# Antibody Fv designs against a nucleotidyltransferase domain-containing protein from Bacteroidota

Target sequence: MKETDLDAIAVVLKDETAVRQALIFGSRAKGNYRPGSDVDIVLKGENITSQITAHISFLLNDEGLLPYKFDVLNYYTIDNKDLIDHINRVGKIIYSV

Starting Fv, numbered sequentially along each chain: VH: EVQLQQSGAELVRAGSSVKMSCKASGYEFTLYNINWVKQRPGQGLEWIGYINTYNGDAKYNEKFKGKTTLTVDKSSSTAYMQLRSLTSEDSAVYFCARSAEDTGMGAFQYWGQGTTLTVSS VL: DIQMTQTTSSLSASLGDRVTISCRASQDIDGYLNWYQQKPDGTVKLLIYYADDLASGVPSRFSGSGSGTDYSLTISNLEQEDIATYFCQQSAYSTLTFGGGTKLEIK

All structures and outcomes described here were computed, and none was measured in an experiment.

## Design 1: VH L31F

The modeled complex suggested that VH L31F loosened binding relative to the parent sequence (the best so far, here the starting Fv). In CDR-H1, Leu31 had packed against target Arg20 and Gln21, and its backbone hydrogen-bonded to target Lys44. Phenylalanine kept the bond and the Arg20 contact but exchanged Gln21 for Gly45, so the rigid ring may have fitted less well. It was not kept.

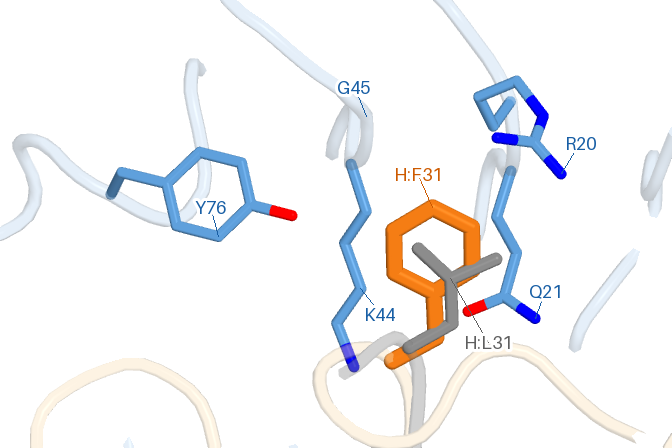
VH L31F near target Arg20, Gln21, Lys44 and Gly45, with the old side chain gray, the new one orange and target residues blue. In every panel, a dashed line is a polar contact in that particular model; the discussion ignores those that don't recur across predictions.

## Design 2: VH K59Q and VH G106R

The variant with VH K59Q and G106R was predicted to bind far less tightly than the parent sequence. In CDR-H2, Lys59 had only grazed target Asp85, while Gly106 in CDR-H3 had made a backbone-to-backbone hydrogen bond with target Arg89. The variant could not be placed reliably on the target. A bulky cation beside Arg89 was a plausible cause, though neither mutation was tested alone. Both were dropped.

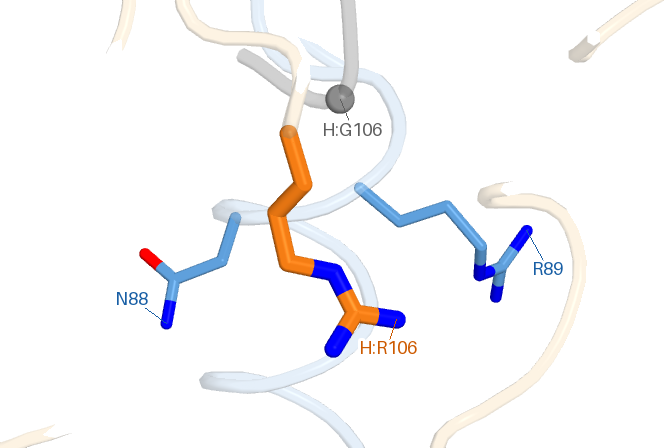
VH G106R beside target Asn88 and Arg89.

## Design 3: VH Y50F

The VH Y50F variant was expected to bind much less strongly, and was discarded. Tyr50 in CDR-H2 had hydrogen-bonded to Asp85 and Asn88 on a target helix and packed against Asn88. Phenylalanine lacks only the hydroxyl, yet no dependable binding mode remained, which suggested that this group helped anchor the interface.

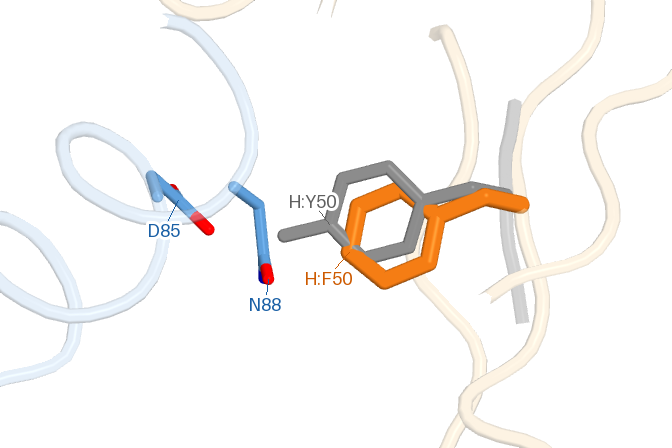
VH Y50F with target Asp85 and Asn88.

## Design 4: VH Y54I and VL S91E

With VH Y54I and VL S91E applied, predicted binding was sharply reduced. VH Tyr54 in CDR-H2 had rested against target Tyr76, and the backbone of VL Ser91 in CDR-L3 had hydrogen-bonded to target Arg89. The new complex was too uncertain to show whether lost aromatic packing or a larger, charged residue in CDR-L3 mattered more. The parent sequence stood.

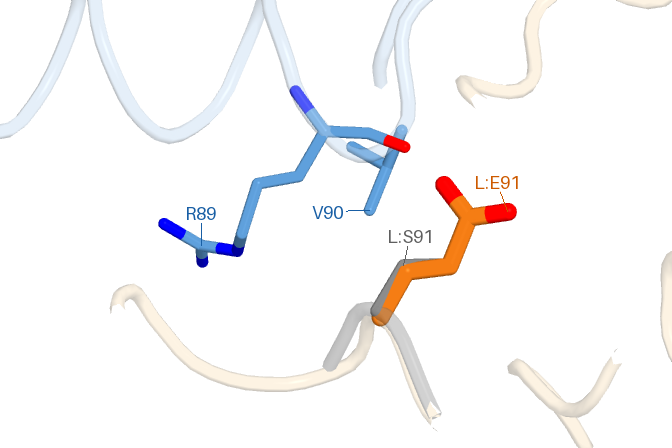
VL S91E near target Arg89 and Val90, with the variant laid onto the parent's pose.

## Design 5: VH L31I and VH M105E

With VH L31I and M105E, modeled binding weakened greatly, and neither was kept. Met105 in CDR-H3 had packed among target Leu23, Asn88, Arg89, Gly91 and Ile93, with a backbone hydrogen bond to Gly91. No trustworthy structure emerged for the variant. Burying a charge in this partly nonpolar site may have been costly, but isoleucine's branching could also have disturbed the packing of VH position 31 on target Arg20 and Gln21.

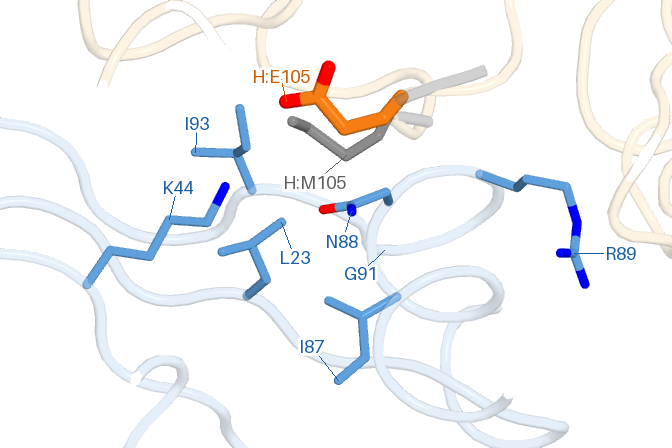
VH M105E among target Leu23, Asn88, Arg89, Gly91 and Ile93.

## Design 6: VH Y54D

Modeling suggested that VH Y54D greatly loosened binding compared with the parent sequence, which was retained. The ring that had lain against target Tyr76 became a short, charged side chain, and the Fv no longer docked convincingly. This target loop seemed to need a broad packing surface that aspartate could not supply.

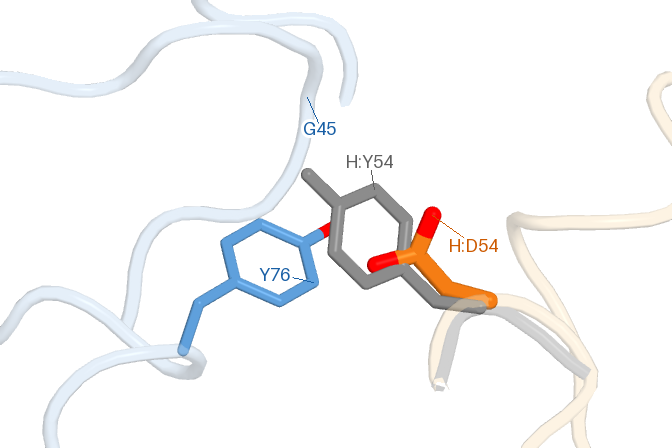
VH Y54D near target Gly45 and Tyr76, with the variant laid onto the parent's pose.

## Design 7: VH Y54V and VL S91Q

The Fv carrying VH Y54V and VL S91Q was computed to bind far less tightly, and was set aside. Its position on the target was unresolved. Valine offered less surface to target Tyr76 than tyrosine had, while glutamine added length where serine's backbone had bonded to target Arg89. Either could have been responsible.

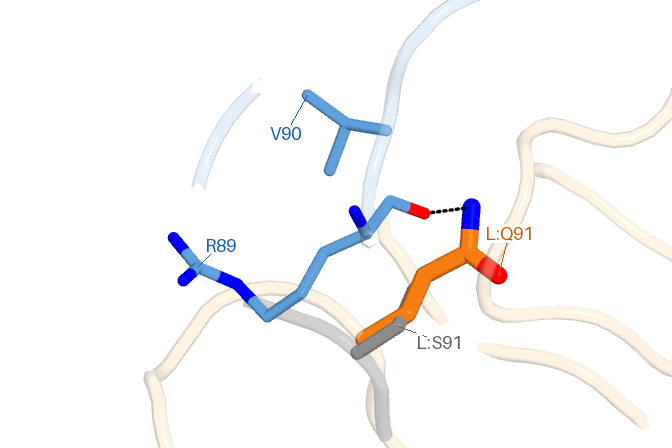
VL S91Q next to target Arg89 and Val90.

## Design 8: VH Y50R

The VH Y50R variant was predicted to bind much less strongly and was not carried forward. Arginine might in principle have paired with target Asp85, but no reliable complex formed in the model. Tyrosine's hydrogen bonds to target Asp85 and Asn88 probably depended on a hydroxyl held in place by a rigid ring.

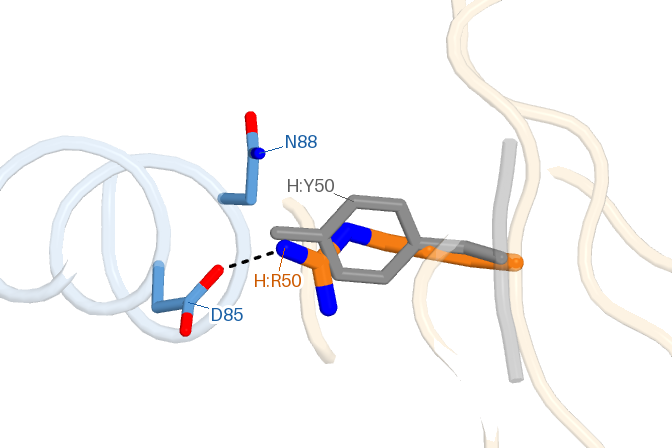
VH Y50R facing target Asp85 and Asn88.

## Design 9: VH L31T and VH Y32N

With VH L31T and Y32N applied, expected binding fell steeply, so both were dropped. In CDR-H1, Leu31 had covered target Arg20 and Gln21, while Tyr32 had hydrogen-bonded to target Gln21 and packed on Ile93. The variant's placement was uncertain. Two smaller, polar side chains may have left these target strands poorly covered.

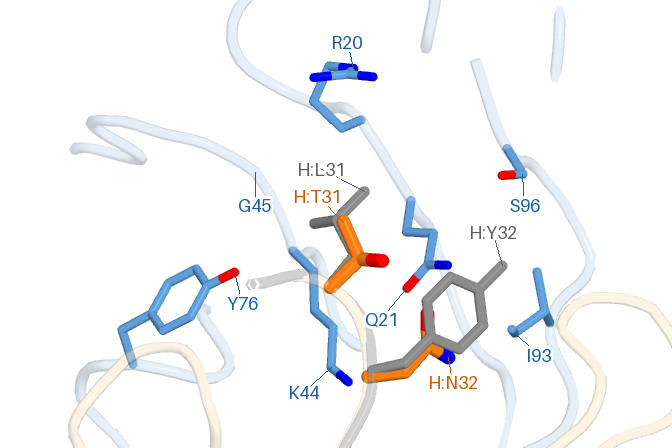
VH L31T and Y32N near target Arg20, Gln21, Lys44 and Ile93, with the variant laid onto the parent's pose.

## Design 10: VL S91E

With VL S91E alone, predicted binding weakened severely, and the parent sequence was unchanged. Although glutamate was opposite in charge to target Arg89, no credible binding mode was found. Serine had bonded to Arg89 through its backbone, an arrangement that the new side chain may have disrupted. This mutation alone could have accounted for the result of design 4.

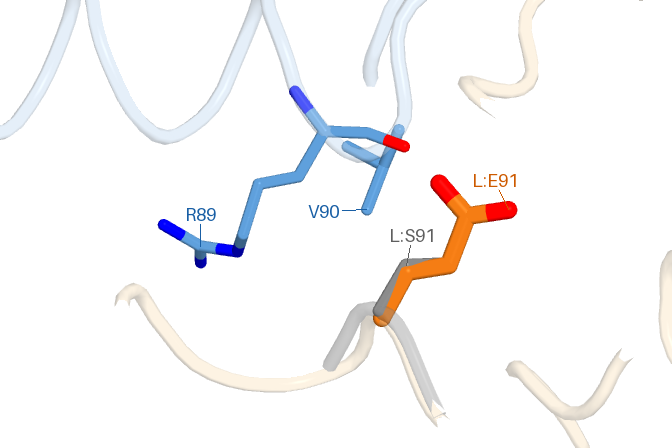
VL S91E by target Arg89 and Val90, with the variant laid onto the parent's pose.

## Design 11: VH T103H and VL S91E

The model suggested that VH T103H with VL S91E loosened binding drastically, and neither was adopted. VH Thr103 in CDR-H3 had only brushed target Gly91, Lys92 and Ile93. The complex was again poorly defined, so histidine had not compensated for VL S91E, and its own effect remained unknown.

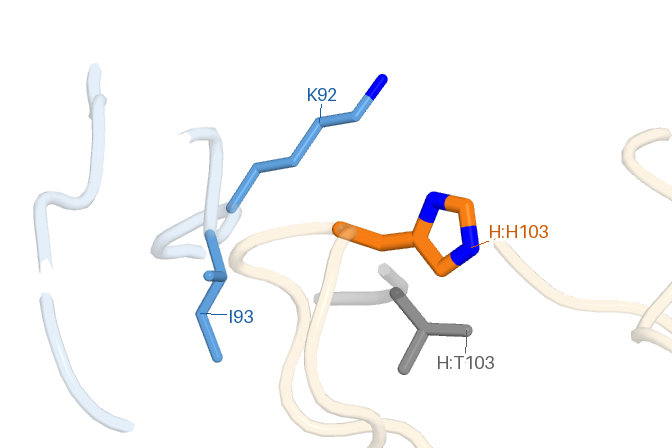
VH T103H near target Lys92 and Ile93, with the variant laid onto the parent's pose.

## Design 12: VH N52L and VL D30E

The variant with VH N52L and VL D30E was predicted to bind more tightly, and became the parent sequence. In CDR-H2, Asn52 had grazed target Tyr75, whereas leucine lightly touched Tyr75, Ile84 and Asn88. Nearby, VH Tyr54 gained packing on target Tyr75, and VH Lys59 on target Asp85. In CDR-L1, Asp30 had packed on target Arg28, while glutamate only skimmed target Lys30. A nonpolar residue may have helped CDR-H2 settle, but the two contributions were not separated.

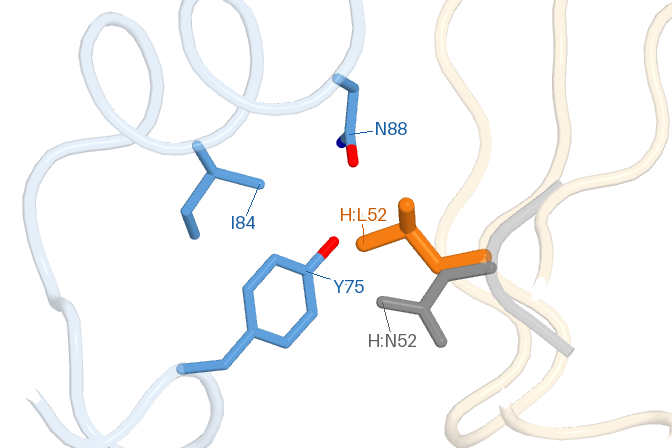
VH N52L with target Tyr75, Ile84 and Asn88.

## Design 13: VH Y50W and VL S91W

The VH Y50W, VL S91W variant was expected to bind less strongly than the new parent sequence, and was not kept. VH Trp50 packed on target Asp85, Asn88 and Arg89 but lacked tyrosine's hydrogen bond to Asp85. VL Trp91 retained the backbone bond to target Arg89 and added packing on Arg89 and Val90, and VL Tyr93 also made a backbone bond to Arg89. The extra contact apparently did not repay the lost bond, although either tryptophan could have been at fault.

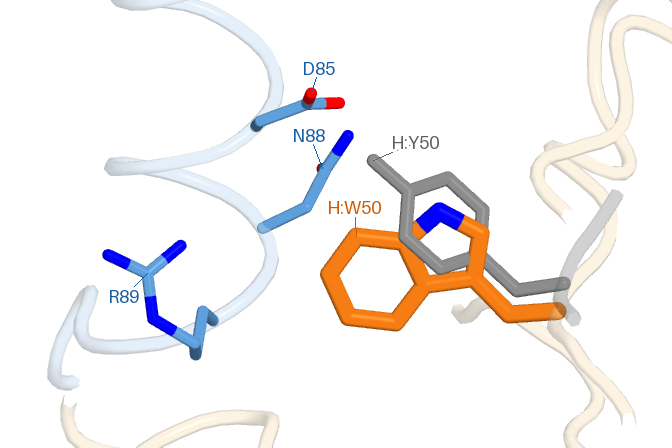
VH Y50W against target Asp85, Asn88 and Arg89.

## Design 14: VL Y50Q

With VL Y50Q applied, predicted binding was enhanced, and the mutation joined the parent sequence. Tyr50 in CDR-L2 had scarcely reached target Lys30. Glutamine packed against that lysine and made a hydrogen bond to it involving the backbone. In CDR-H3, VH Glu101 gained packing and a backbone bond with target Ile93, and VH Met105 gained packing on target Arg89. The slimmer polar side chain may have allowed a closer approach.

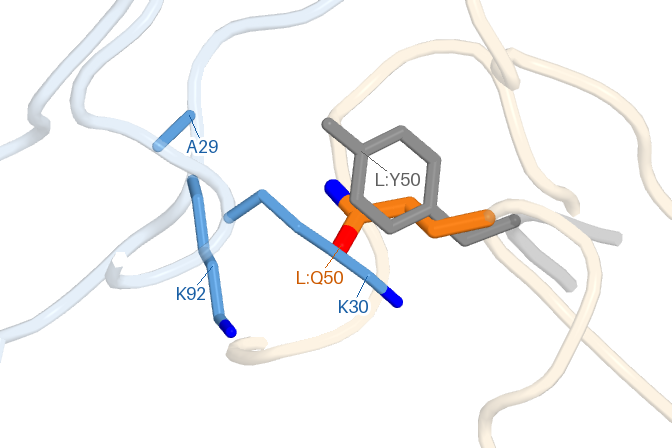
VL Y50Q near target Ala29, Lys30 and Lys92.

## Design 15: VH L31M and VL S94I

With VH L31M and VL S94I, modeled binding weakened, and both were discarded. VH Met31 kept leucine's contacts with target Arg20, Gln21 and Lys44 and added packing on Lys44. In CDR-L3, Ile94 touched target Asp85 and Arg89 only lightly, as serine had. The contacts did not explain the decline.

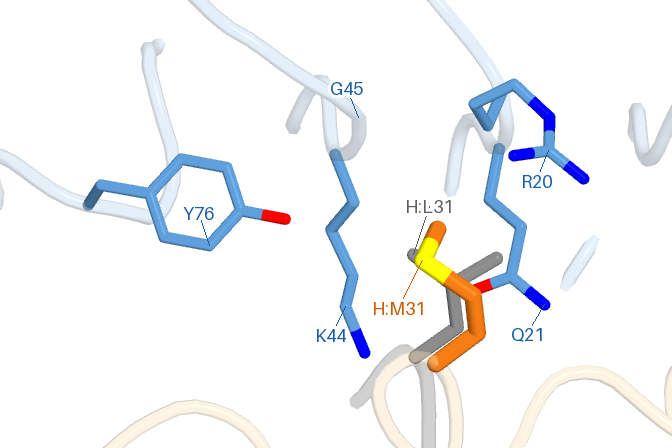
VH L31M with target Arg20, Gln21 and Lys44.

## Design 16: VH Y54R and VL D53Q

The modeled complex suggested that VH Y54R with VL D53Q greatly loosened binding, so the parent sequence stayed. VH Arg54 hydrogen-bonded to target Tyr76 and the Gly45 backbone, and still packed on Tyr76, but lost Tyr75. In CDR-L2, Gln53 gave up aspartate's salt bridge with target Lys30 and made no lasting contact. VH Glu101 also lost its bond to target Ile93, and VH Met105 its packing on target Arg89. The new hydrogen bonds seemingly could not replace the ring and the charge pair.

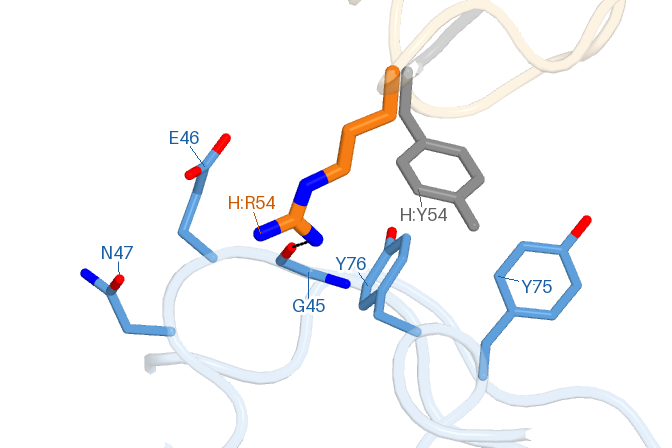
VH Y54R near target Gly45, Tyr75 and Tyr76.

## Design 17: VH D102Q and VH M105I

The variant with VH D102Q and M105I was computed to bind far less tightly, and was dropped. In CDR-H3, Gln102 lost aspartate's faint contact with target Lys92 and Ile93. Ile105 kept the backbone bond to target Gly91 but traded packing on Arg89 for Ile87 and Ile93. VL Ser91 gained contacts with target Arg89, but VH Tyr32 and Glu101 lost theirs with target Ile93, and VH Glu28 approached the like-charged target Glu46. Branching at position 105 may have shifted the fit, though the lost charge at 102 could also have mattered.

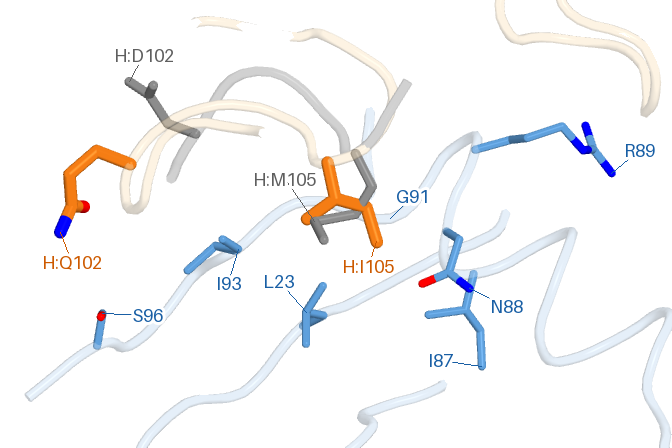
VH M105I and D102Q near target Leu23, Ile87, Arg89, Gly91 and Ile93.

## Design 18: VH A100G and VH M105Q

The VH A100G, M105Q variant was predicted to bind more strongly, and both mutations were kept. In CDR-H3, Gly100 lost alanine's slight contact with target Ile93, and VH Glu101 lost its packing and bond there too. Gln105 preserved methionine's packing on target Leu23, Asn88, Arg89 and Gly91 and its backbone bond to Gly91. The contacts gave no clear reason for the gain. Glycine may have relaxed the loop, or a neutral amide may have suited the site's polar side.

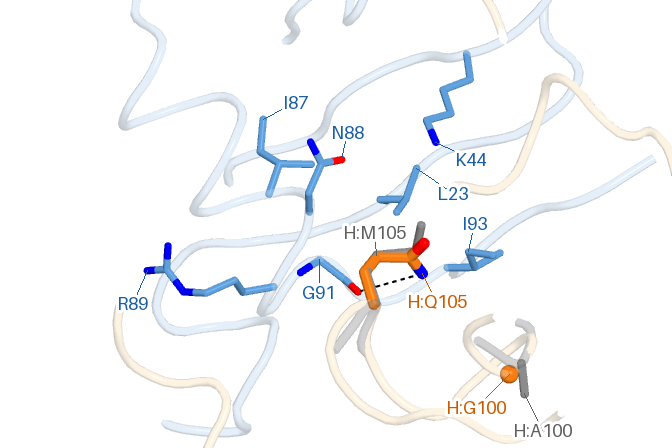
VH M105Q and A100G near target Leu23, Asn88, Arg89, Gly91 and Ile93.

## The resulting Fv and the target's preferences

Design 18 was the best overall, with a confidently modeled interface and predicted binding far stronger than the starting Fv's. It carried VH N52L, A100G and M105Q, and VL D30E and Y50Q.

Final sequence: VH: EVQLQQSGAELVRAGSSVKMSCKASGYEFTLYNINWVKQRPGQGLEWIGYILTYNGDAKYNEKFKGKTTLTVDKSSSTAYMQLRSLTSEDSAVYFCARSGEDTGQGAFQYWGQGTTLTVSS VL: DIQMTQTTSSLSASLGDRVTISCRASQDIEGYLNWYQQKPDGTVKLLIYQADDLASGVPSRFSGSGSGTDYSLTISNLEQEDIATYFCQQSAYSTLTFGGGTKLEIK

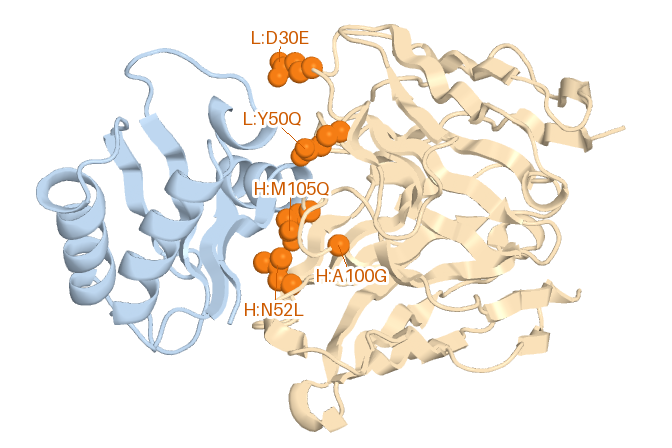
The whole final complex, with the target pale blue, the Fv pale orange and side chains that differ from the start as orange spheres.

The predictions favored a binder centered on target Asp85 through Gly91. VH Tyr50 hydrogen-bonded to target Asp85 and Asn88, supported by VH Asn33 and Lys59. Target Arg89 was held by the backbones of VH Gly106, VL Ser91 and VL Ala92, with packing from VL Leu96. At VH 105, the favored designs had a long, unbranched, neutral side chain reaching target Leu23.

Around this center, the models preferred tyrosine at VH 54 against target Tyr75 and Tyr76, and leucine and tyrosine at VH 31 and 32 against target Arg20, Gln21 and Ile93. Near target Lys30, glutamine outperformed tyrosine at VL 50, although VL Tyr32 supplied the main contact there in the final model.

The predictions argued against replacing VH Tyr50 or Tyr54, placing a ring at VH 31, or adding charged side chains beside target Arg89. More tentatively, since these mutations came in pairs, they disfavored acidic or branched residues at VH 105 and removal of the charge at VL Asp53.